Designing a minibinder against a head-tail joining protein

The target is a head-tail joining protein from Pseudomonadota, or possibly one domain of it. Its sequence is: MTVFDAALLTLFADPNLAEDALWRPGGMGAGQAIRVIRVQPQPVVDIGGAKLVQDGTVFDVPAAVAPAIAERDTIEANGQLYRVQAPPMPTMDGRVYRLDVVAI

The binding site spans a helical stretch near the target's amino terminus, neighbouring strands and the loops around them. The binder has 67 residues and faces this site with two helices and a loop. Its starting sequence is: NNRFSPEWKKIVLKLLKRVVREIRKELEKSPDDEKDEIIAGLRKILRYALERIFPGEDVEDLIAELL

Predicted starting complex, target first:
Amino acid sequence: MTVFDAALLTLFADPNLAEDALWRPGGMGAGQAIRVIRVQPQPVVDIGGAKLVQDGTVFDVPAAVAPAIAERDTIEANGQLYRVQAPPMPTMDGRVYRLDVVAI
Amino acid sequence: NNRFSPEWKKIVLKLLKRVVREIRKELEKSPDDEKDEIIAGLRKILRYALERIFPGEDVEDLIAELL
């Protein structure tokens, strides 16, 4: 484990930046406890003087903790269930997966 | 939701200062020819975190201050 892997785990362990979640491959089974960082929603596009608000939710997860995470898996966080709606996007040289999710 | 409060941002910036301190320990132990790569990796970690704290903002000045 590199010093950078350790630094990322420190960020994901922080109770102010990250939160507990439960990852269920295929949405099935008991699941696995993970830590996720929630990204705040942002307005995406200003079209013809009108703003569109993007309602999607984004979670980041350390790839080492959830290496097999995939589209159609579920994440449960703070009592809300989500489904991963797109293939996870690798970031941070593959150390973090960015998950576009939808509440279900 | 206090995720946007100045107090929340201050707490998470304190976390980043701790991360910098830990990576500087690794930097001190490292051969001179590896130091630039370690600094580049630290900048990447800081940028990642700051973009989650301050979404849509240019964080390069904050990175420079933390280094």

All structures and effects described here come from a structure prediction model, not from measurement, and real binding may differ. Each variant is made from the best design so far and compared with it.

Problem: What happens with L16A in the binder's first helix and Y48L in its second?

Solution: The pair is predicted to destabilize the complex greatly. Binder Tyr48 lies against target Leu8, Leu11, Phe12 and Met92 and hydrogen-bonds to Asp60. Leucine, with neither ring nor hydroxyl, reaches only target Ile37, and binder Arg52 loses its salt bridge to Asp60. Position 16 gives up only a faint contact, so the tyrosine is probably the larger loss.

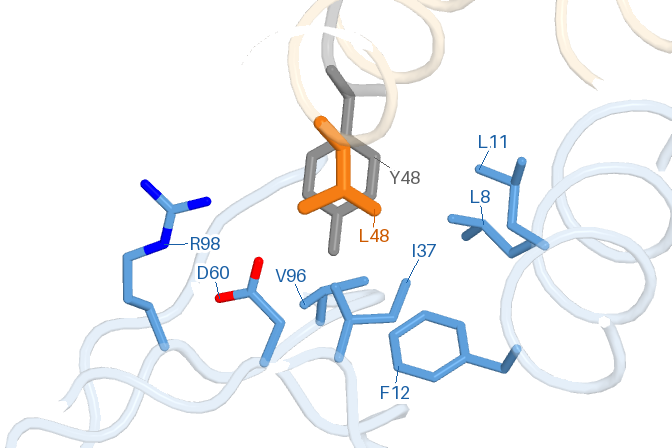
Y48L, with the old side chain in gray and the new in orange, among blue target residues including Leu8, Ile37 and Asp60. Throughout, dashed lines are the polar contacts of just the one model drawn; the discussion ignores those that don't recur across predictions.

Problem: How do A49Y and R52H, both in the second helix, affect the complex?

Solution: They are predicted to destabilize it. Binder Tyr49 hydrogen-bonds to target Asp60, while His52 trades arginine's salt bridge with Asp60 for a hydrogen bond to target Arg98. Binder Tyr48 meanwhile loses target Leu8, Leu11 and Phe12, perhaps crowded by the new ring next door.

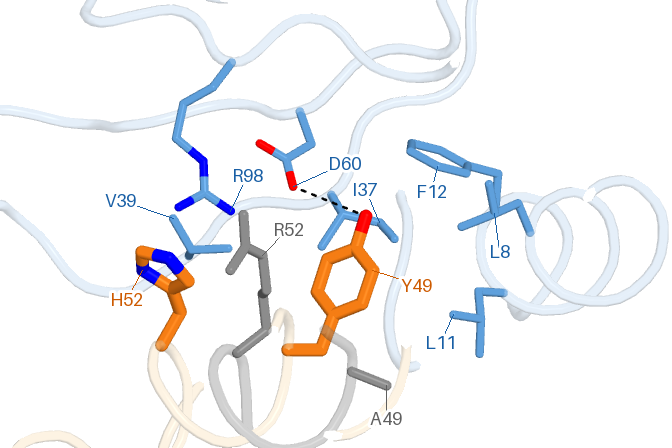
A49Y and R52H near target Leu11, Ile37, Asp60 and Arg98.

Problem: What about E22M in the first helix with E37A in the second?

Solution: This variant is predicted to stabilize the complex, and both replacements are carried forward. Binder Glu22 has no lasting partner, whereas methionine lies across target Val3, Ala6, Ala7 and Thr10. A flexible, nonpolar chain plausibly suits these small, uncharged residues. Position 37 grazes target Phe4 either way, though its contribution cannot be separated.

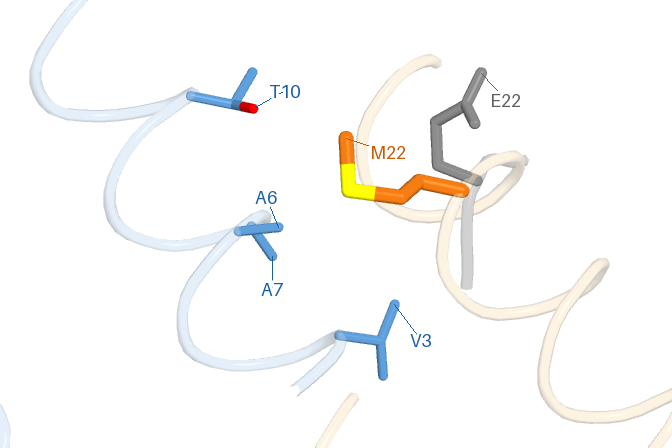
E22M beside target Val3, Ala6, Ala7 and Thr10.

Problem: Suppose the first helix takes V19Y and I23V. What follows?

Solution: Severe destabilization is predicted, and the model cannot place the binder reliably. Beforehand, binder Val19 skims target Ala7, Thr10 and Leu11, and binder Ile23 rests on target Val3, Phe4 and Ala7. Tyrosine may be too large for the gap between the helices.

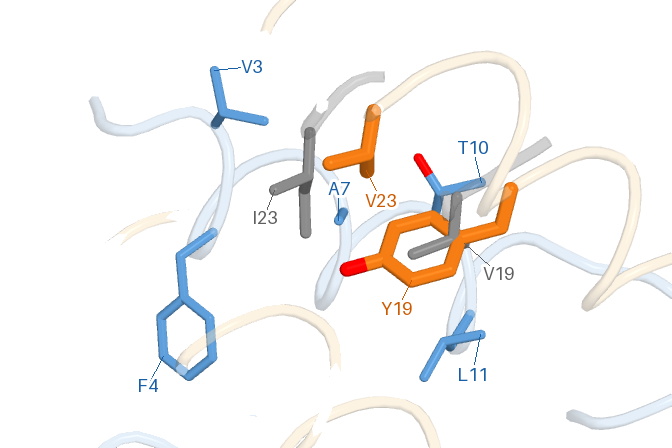
V19Y and I23V with target Val3, Phe4, Ala7, Thr10 and Leu11.

Problem: What comes of R3Q in the opening loop and Y48M in the second helix?

Solution: Together they are predicted to destabilize the complex strongly. Position 3 has no persistent contact in either form. Binder Met48 still meets target Asp60 and Met92, but loses Leu8, Leu11 and the hydrogen bond, and the salt bridge from binder Lys44 to target Asp93 disappears. Hydrophobicity alone seems insufficient at position 48.

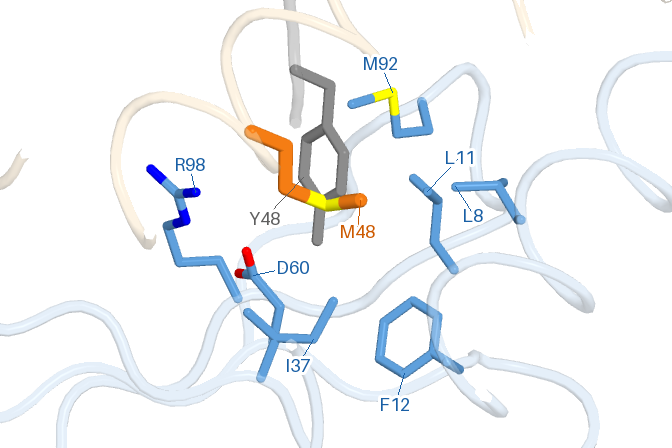
Y48M among target Leu8, Leu11, Asp60 and Met92.

Problem: What if I23V and E26D shorten two side chains on the first helix?

Solution: Predicted stability is essentially unchanged, and neither replacement is kept. Binder Val23 only brushes target Val3 and Phe4, where isoleucine sits firmly, and Asp26 retains glutamate's contact with Val3. This tolerance points to V19Y as the likelier trouble in the earlier pairing with I23V.

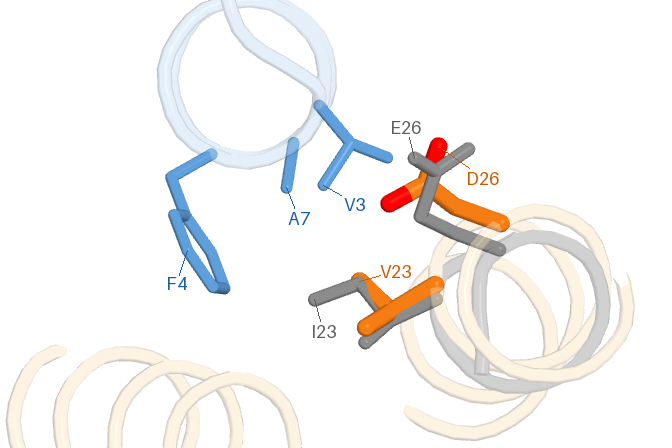
I23V and E26D opposite target Val3, Phe4 and Ala7.

Problem: How does the binder fare with R3N in the opening loop and Y48R in the second helix?

Solution: The variant is predicted to destabilize the complex greatly, with no dependable arrangement emerging. Binder Arg3 has no steady contact to lose. Arginine at 48 could in principle pair with target Asp60, but its charge probably sits poorly by the target leucines that tyrosine covers.

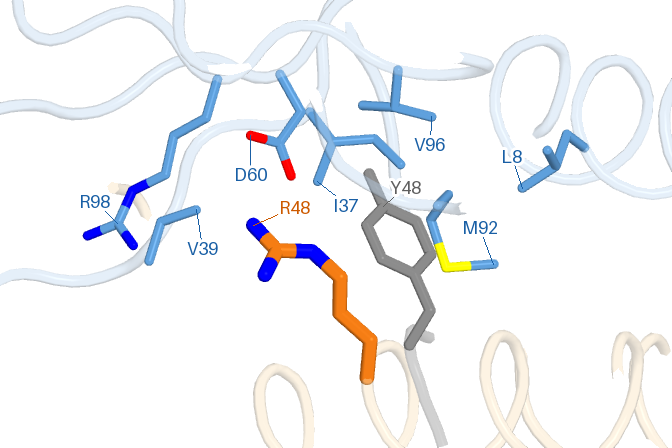
Y48R, laid onto the earlier design's pose, near target Leu8, Asp60, Met92 and Arg98.

Problem: What is the effect of M22V in the first helix and K44Y in the second?

Solution: A large destabilization is predicted. Binder Val22 loses methionine's hold on the target helix. Binder Tyr44 hydrogen-bonds to the backbone of target Met92 and Asp93, but gives up lysine's salt bridge to Asp93. Lost reach, lost charge or both could be responsible.

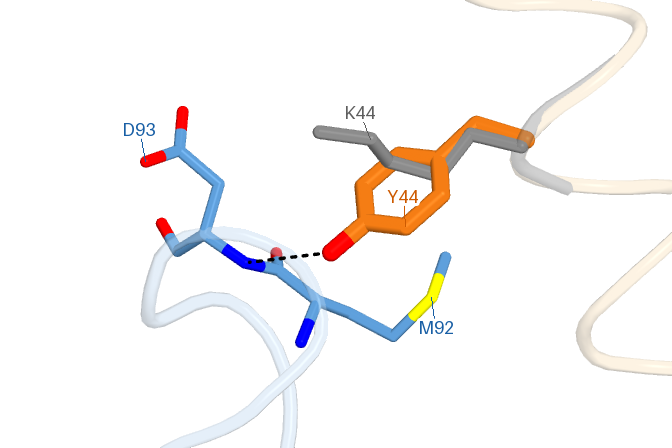
K44Y beside target Met92 and Asp93.

Problem: And V19A with M22Q, both in the first helix?

Solution: These are predicted to destabilize the complex sharply. Alanine loses valine's light touch on the target helix, and glutamine makes no lasting contact with target Val3, Ala6, Ala7 or Thr10. Since glutamine is about as long as methionine, that patch appears to need nonpolar character as well as reach.

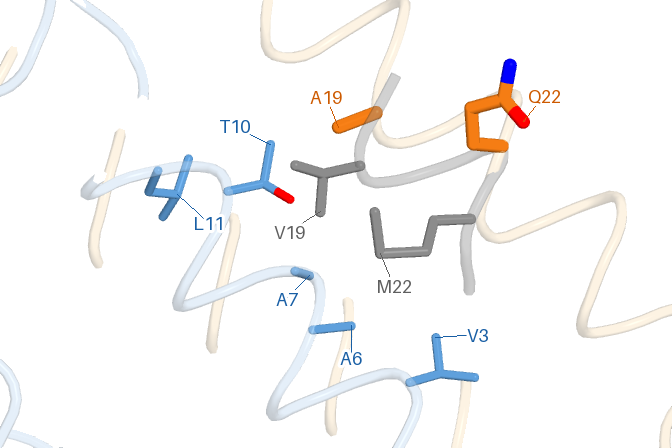
V19A and M22Q facing target Val3, Ala6, Ala7, Thr10 and Leu11.

Problem: What do I38A and I45M do in the second helix?

Solution: The prediction is a much less stable complex. Both binder isoleucines lean on target Phe4. Alanine falls short of it, and methionine turns to target Leu11, which binder Ala49 no longer contacts. Uncovering the aromatic ring is a plausible cost.

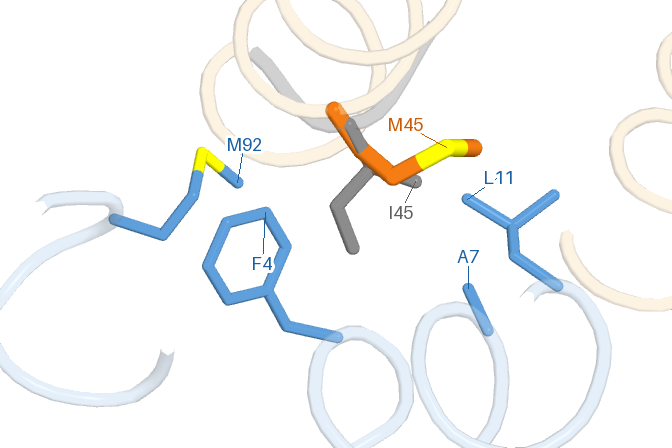
I45M near target Phe4, Ala7, Leu11 and Met92.

Problem: What results from F4L in the opening loop, L15R in the first helix, and L42I and A49I in the second?

Solution: The set is predicted to destabilize the complex heavily. Binder Arg15 gains a salt bridge to target Asp14 but loses leucine's contact with target Leu11, which binder Tyr48 also leaves. Contacts at the other replaced positions hardly change. A new charge pair apparently need not repay lost hydrophobic contact, although no replacement is isolated here.

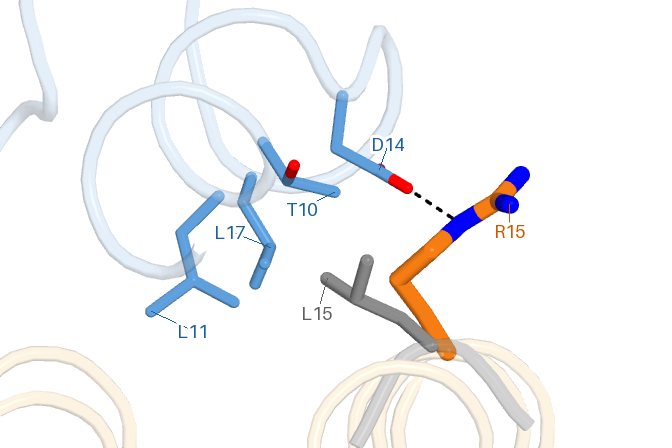
L15R with target Thr10, Leu11, Asp14 and Leu17.

Problem: Where do I38E and L42F, in the second helix, lead?

Solution: They are predicted to destabilize the complex. Binder Phe42 reaches target Val3, where leucine only grazes Phe4, but binder positions 38 and 23 both lose target Phe4. Glutamate is probably a poor partner for that nonpolar ring.

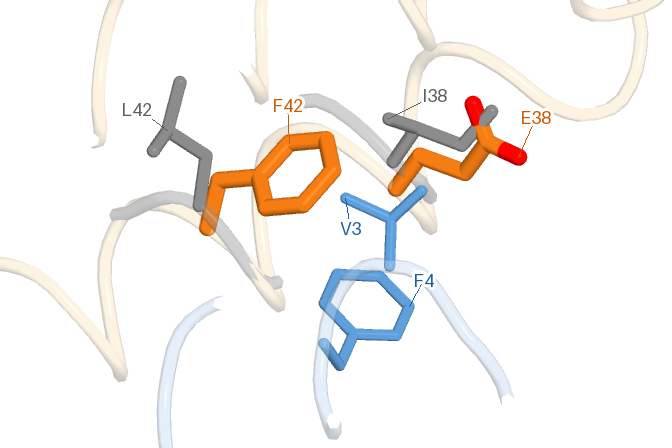
I38E and L42F near target Val3 and Phe4.

Problem: What should we expect from R3K in the opening loop and G41L in the second helix?

Solution: Destabilization is predicted. Position 3 stays free of steady contacts. Binder Leu41 settles against target Phe4, which glycine scarcely reaches, yet binder Tyr48 loses target Leu8 and Leu11. The added bulk may shift the helix enough to disturb contacts farther along.

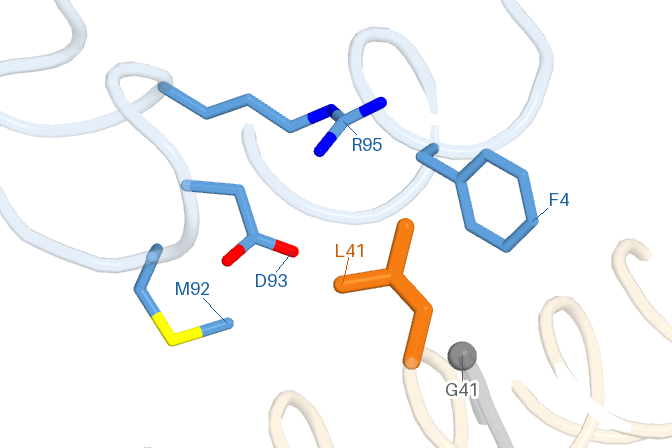
G41L among target Phe4, Met92, Asp93 and Arg95.

Problem: How does V19Y in the first helix behave alongside L42V in the second?

Solution: This pairing is predicted to destabilize the complex greatly. Binder Tyr19 presses on target Ala7, while binder Met22 loses target Ala6 and Ala7 and binder Leu15 loses target Leu11. Position 42 also drops its faint contact with target Phe4. Both Tyr19 variants fit the idea of a ring wedging the helices apart.

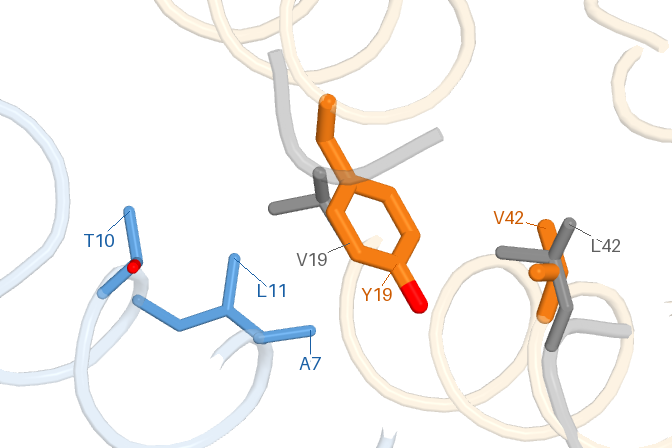
V19Y and L42V with target Ala7, Thr10 and Leu11.

Problem: What happens with R18K in the first helix and I45T in the second?

Solution: The two are predicted to stabilize the complex and join the best design so far. Binder Lys18 rests on target Thr10, which arginine only skims, and binder Val12 gains target Leu17. Thr45 exchanges isoleucine's firm contact with target Phe4 for light ones with Phe4, Ala7 and Met92. These contacts do not fully explain the gain.

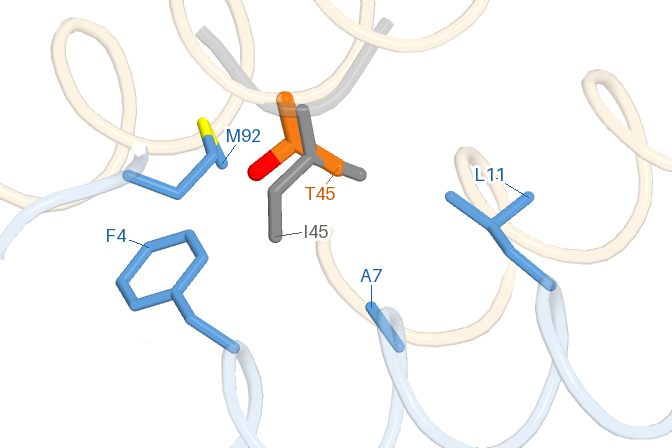
I45T near target Phe4, Ala7, Leu11 and Met92.

Problem: Take I11L, V12L and L27Q in the first helix, with R52I in the second. What changes?

Solution: The combination is predicted to stabilize the complex, and all four are kept. Binder Ile52 gives up the salt bridge to target Asp60 but adds Val39 to Ile37, a nonpolar strand surface that plausibly suits it. Binder Leu12 keeps target Asn16 and Leu17, binder Leu11 loosens from Asn16, and Gln27 stays off the interface. Binder Arg3 also gains target Gln40. No single replacement can claim the credit.

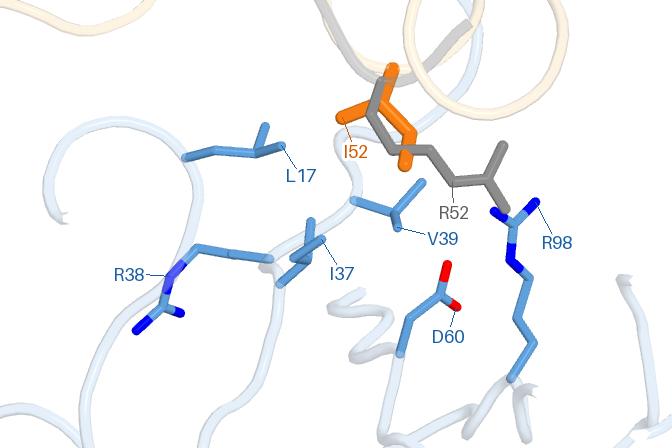
R52I beside target Ile37, Val39, Asp60 and Arg98.

Problem: What of R3E and P55Y in the loops, L11V in the first helix and I52L in the second?

Solution: Strong destabilization is predicted. Binder Tyr55 finds target Val39, Gln40 and Pro41, Leu52 adds target Leu17, and Val11 meets target Asn16. However, Glu3 loses arginine's hydrogen bond to the backbone of target Arg38, binder Trp8 loses its bond to the Asn16 backbone, and binder Phe4 leaves target Gln40. These losses may outweigh the new contacts.

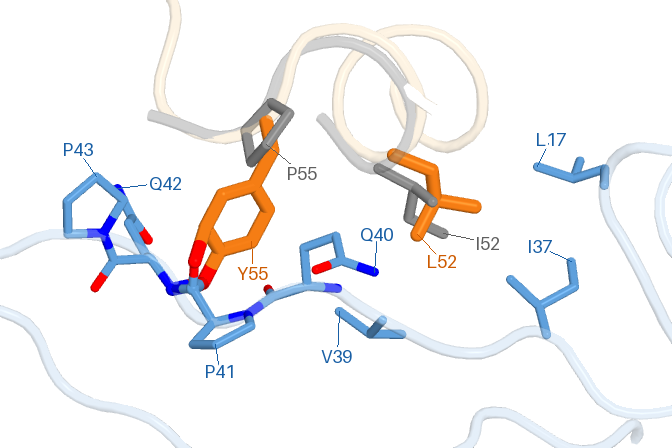
I52L and P55Y along target Leu17, Ile37, Val39, Gln40 and Pro41.

Problem: How do F4L in the opening loop, K18S and M22T in the first helix, and Y48H in the second play out?

Solution: They are predicted to destabilize the complex severely, leaving the binder's placement uncertain. All four shrink side chains that touch the target: Phe4 at target Gln40, Lys18 and Met22 along the target helix, and Tyr48 by target Asp60. Histidine probably cannot match tyrosine's reach, but the blame cannot be divided.

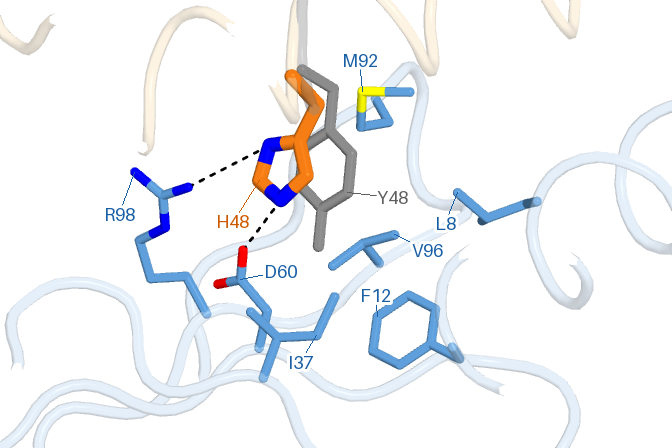
Y48H among target Leu8, Asp60, Met92 and Val96.

The best design overall carries I11L, V12L, R18K, E22M, L27Q, E37A, I45T and R52I, and its complex is predicted to be far more stable than the starting one, with a confidently modelled interface. Its sequence is: NNRFSPEWKKLLLKLLKKVVRMIRKEQEKSPDDEKDAIIAGLRKTLRYALEIIFPGEDVEDLIAELL

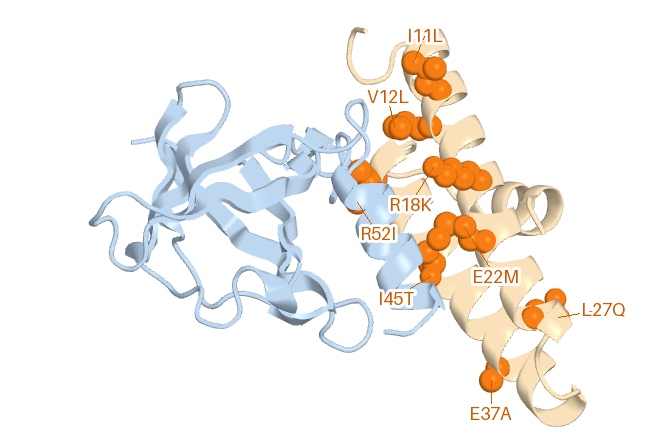
The whole complex, with the target in pale blue, the binder in pale orange and side chains that differ from the start as orange spheres.

What, then, does this target want? On the binder's second helix, the predictions favor Tyr48, whose ring covers target Leu8, Leu11, Met92 and Val96 while it hydrogen-bonds to Asp60. Around it they favor a small Ala49, a positive Lys44 opposite target Asp93, and a nonpolar Ile52 on target Ile37 and Val39.

On the first helix they favor a long, nonpolar Met22, with Leu15, Lys18 and Ile23 also lining the target's helical stretch and Leu12 against target Asn16 and Leu17. Binder Arg3 and Trp8 add hydrogen bonds to the target backbone, and a nonpolar residue seems preferred at binder position 38, near target Phe4.

Because the replacements come in groups, the cautions are inferences. The predictions disfavor replacing binder Tyr48, adding bulk at 19, 41 or 49, placing short or polar side chains at 22, and introducing charge at 15 or 38.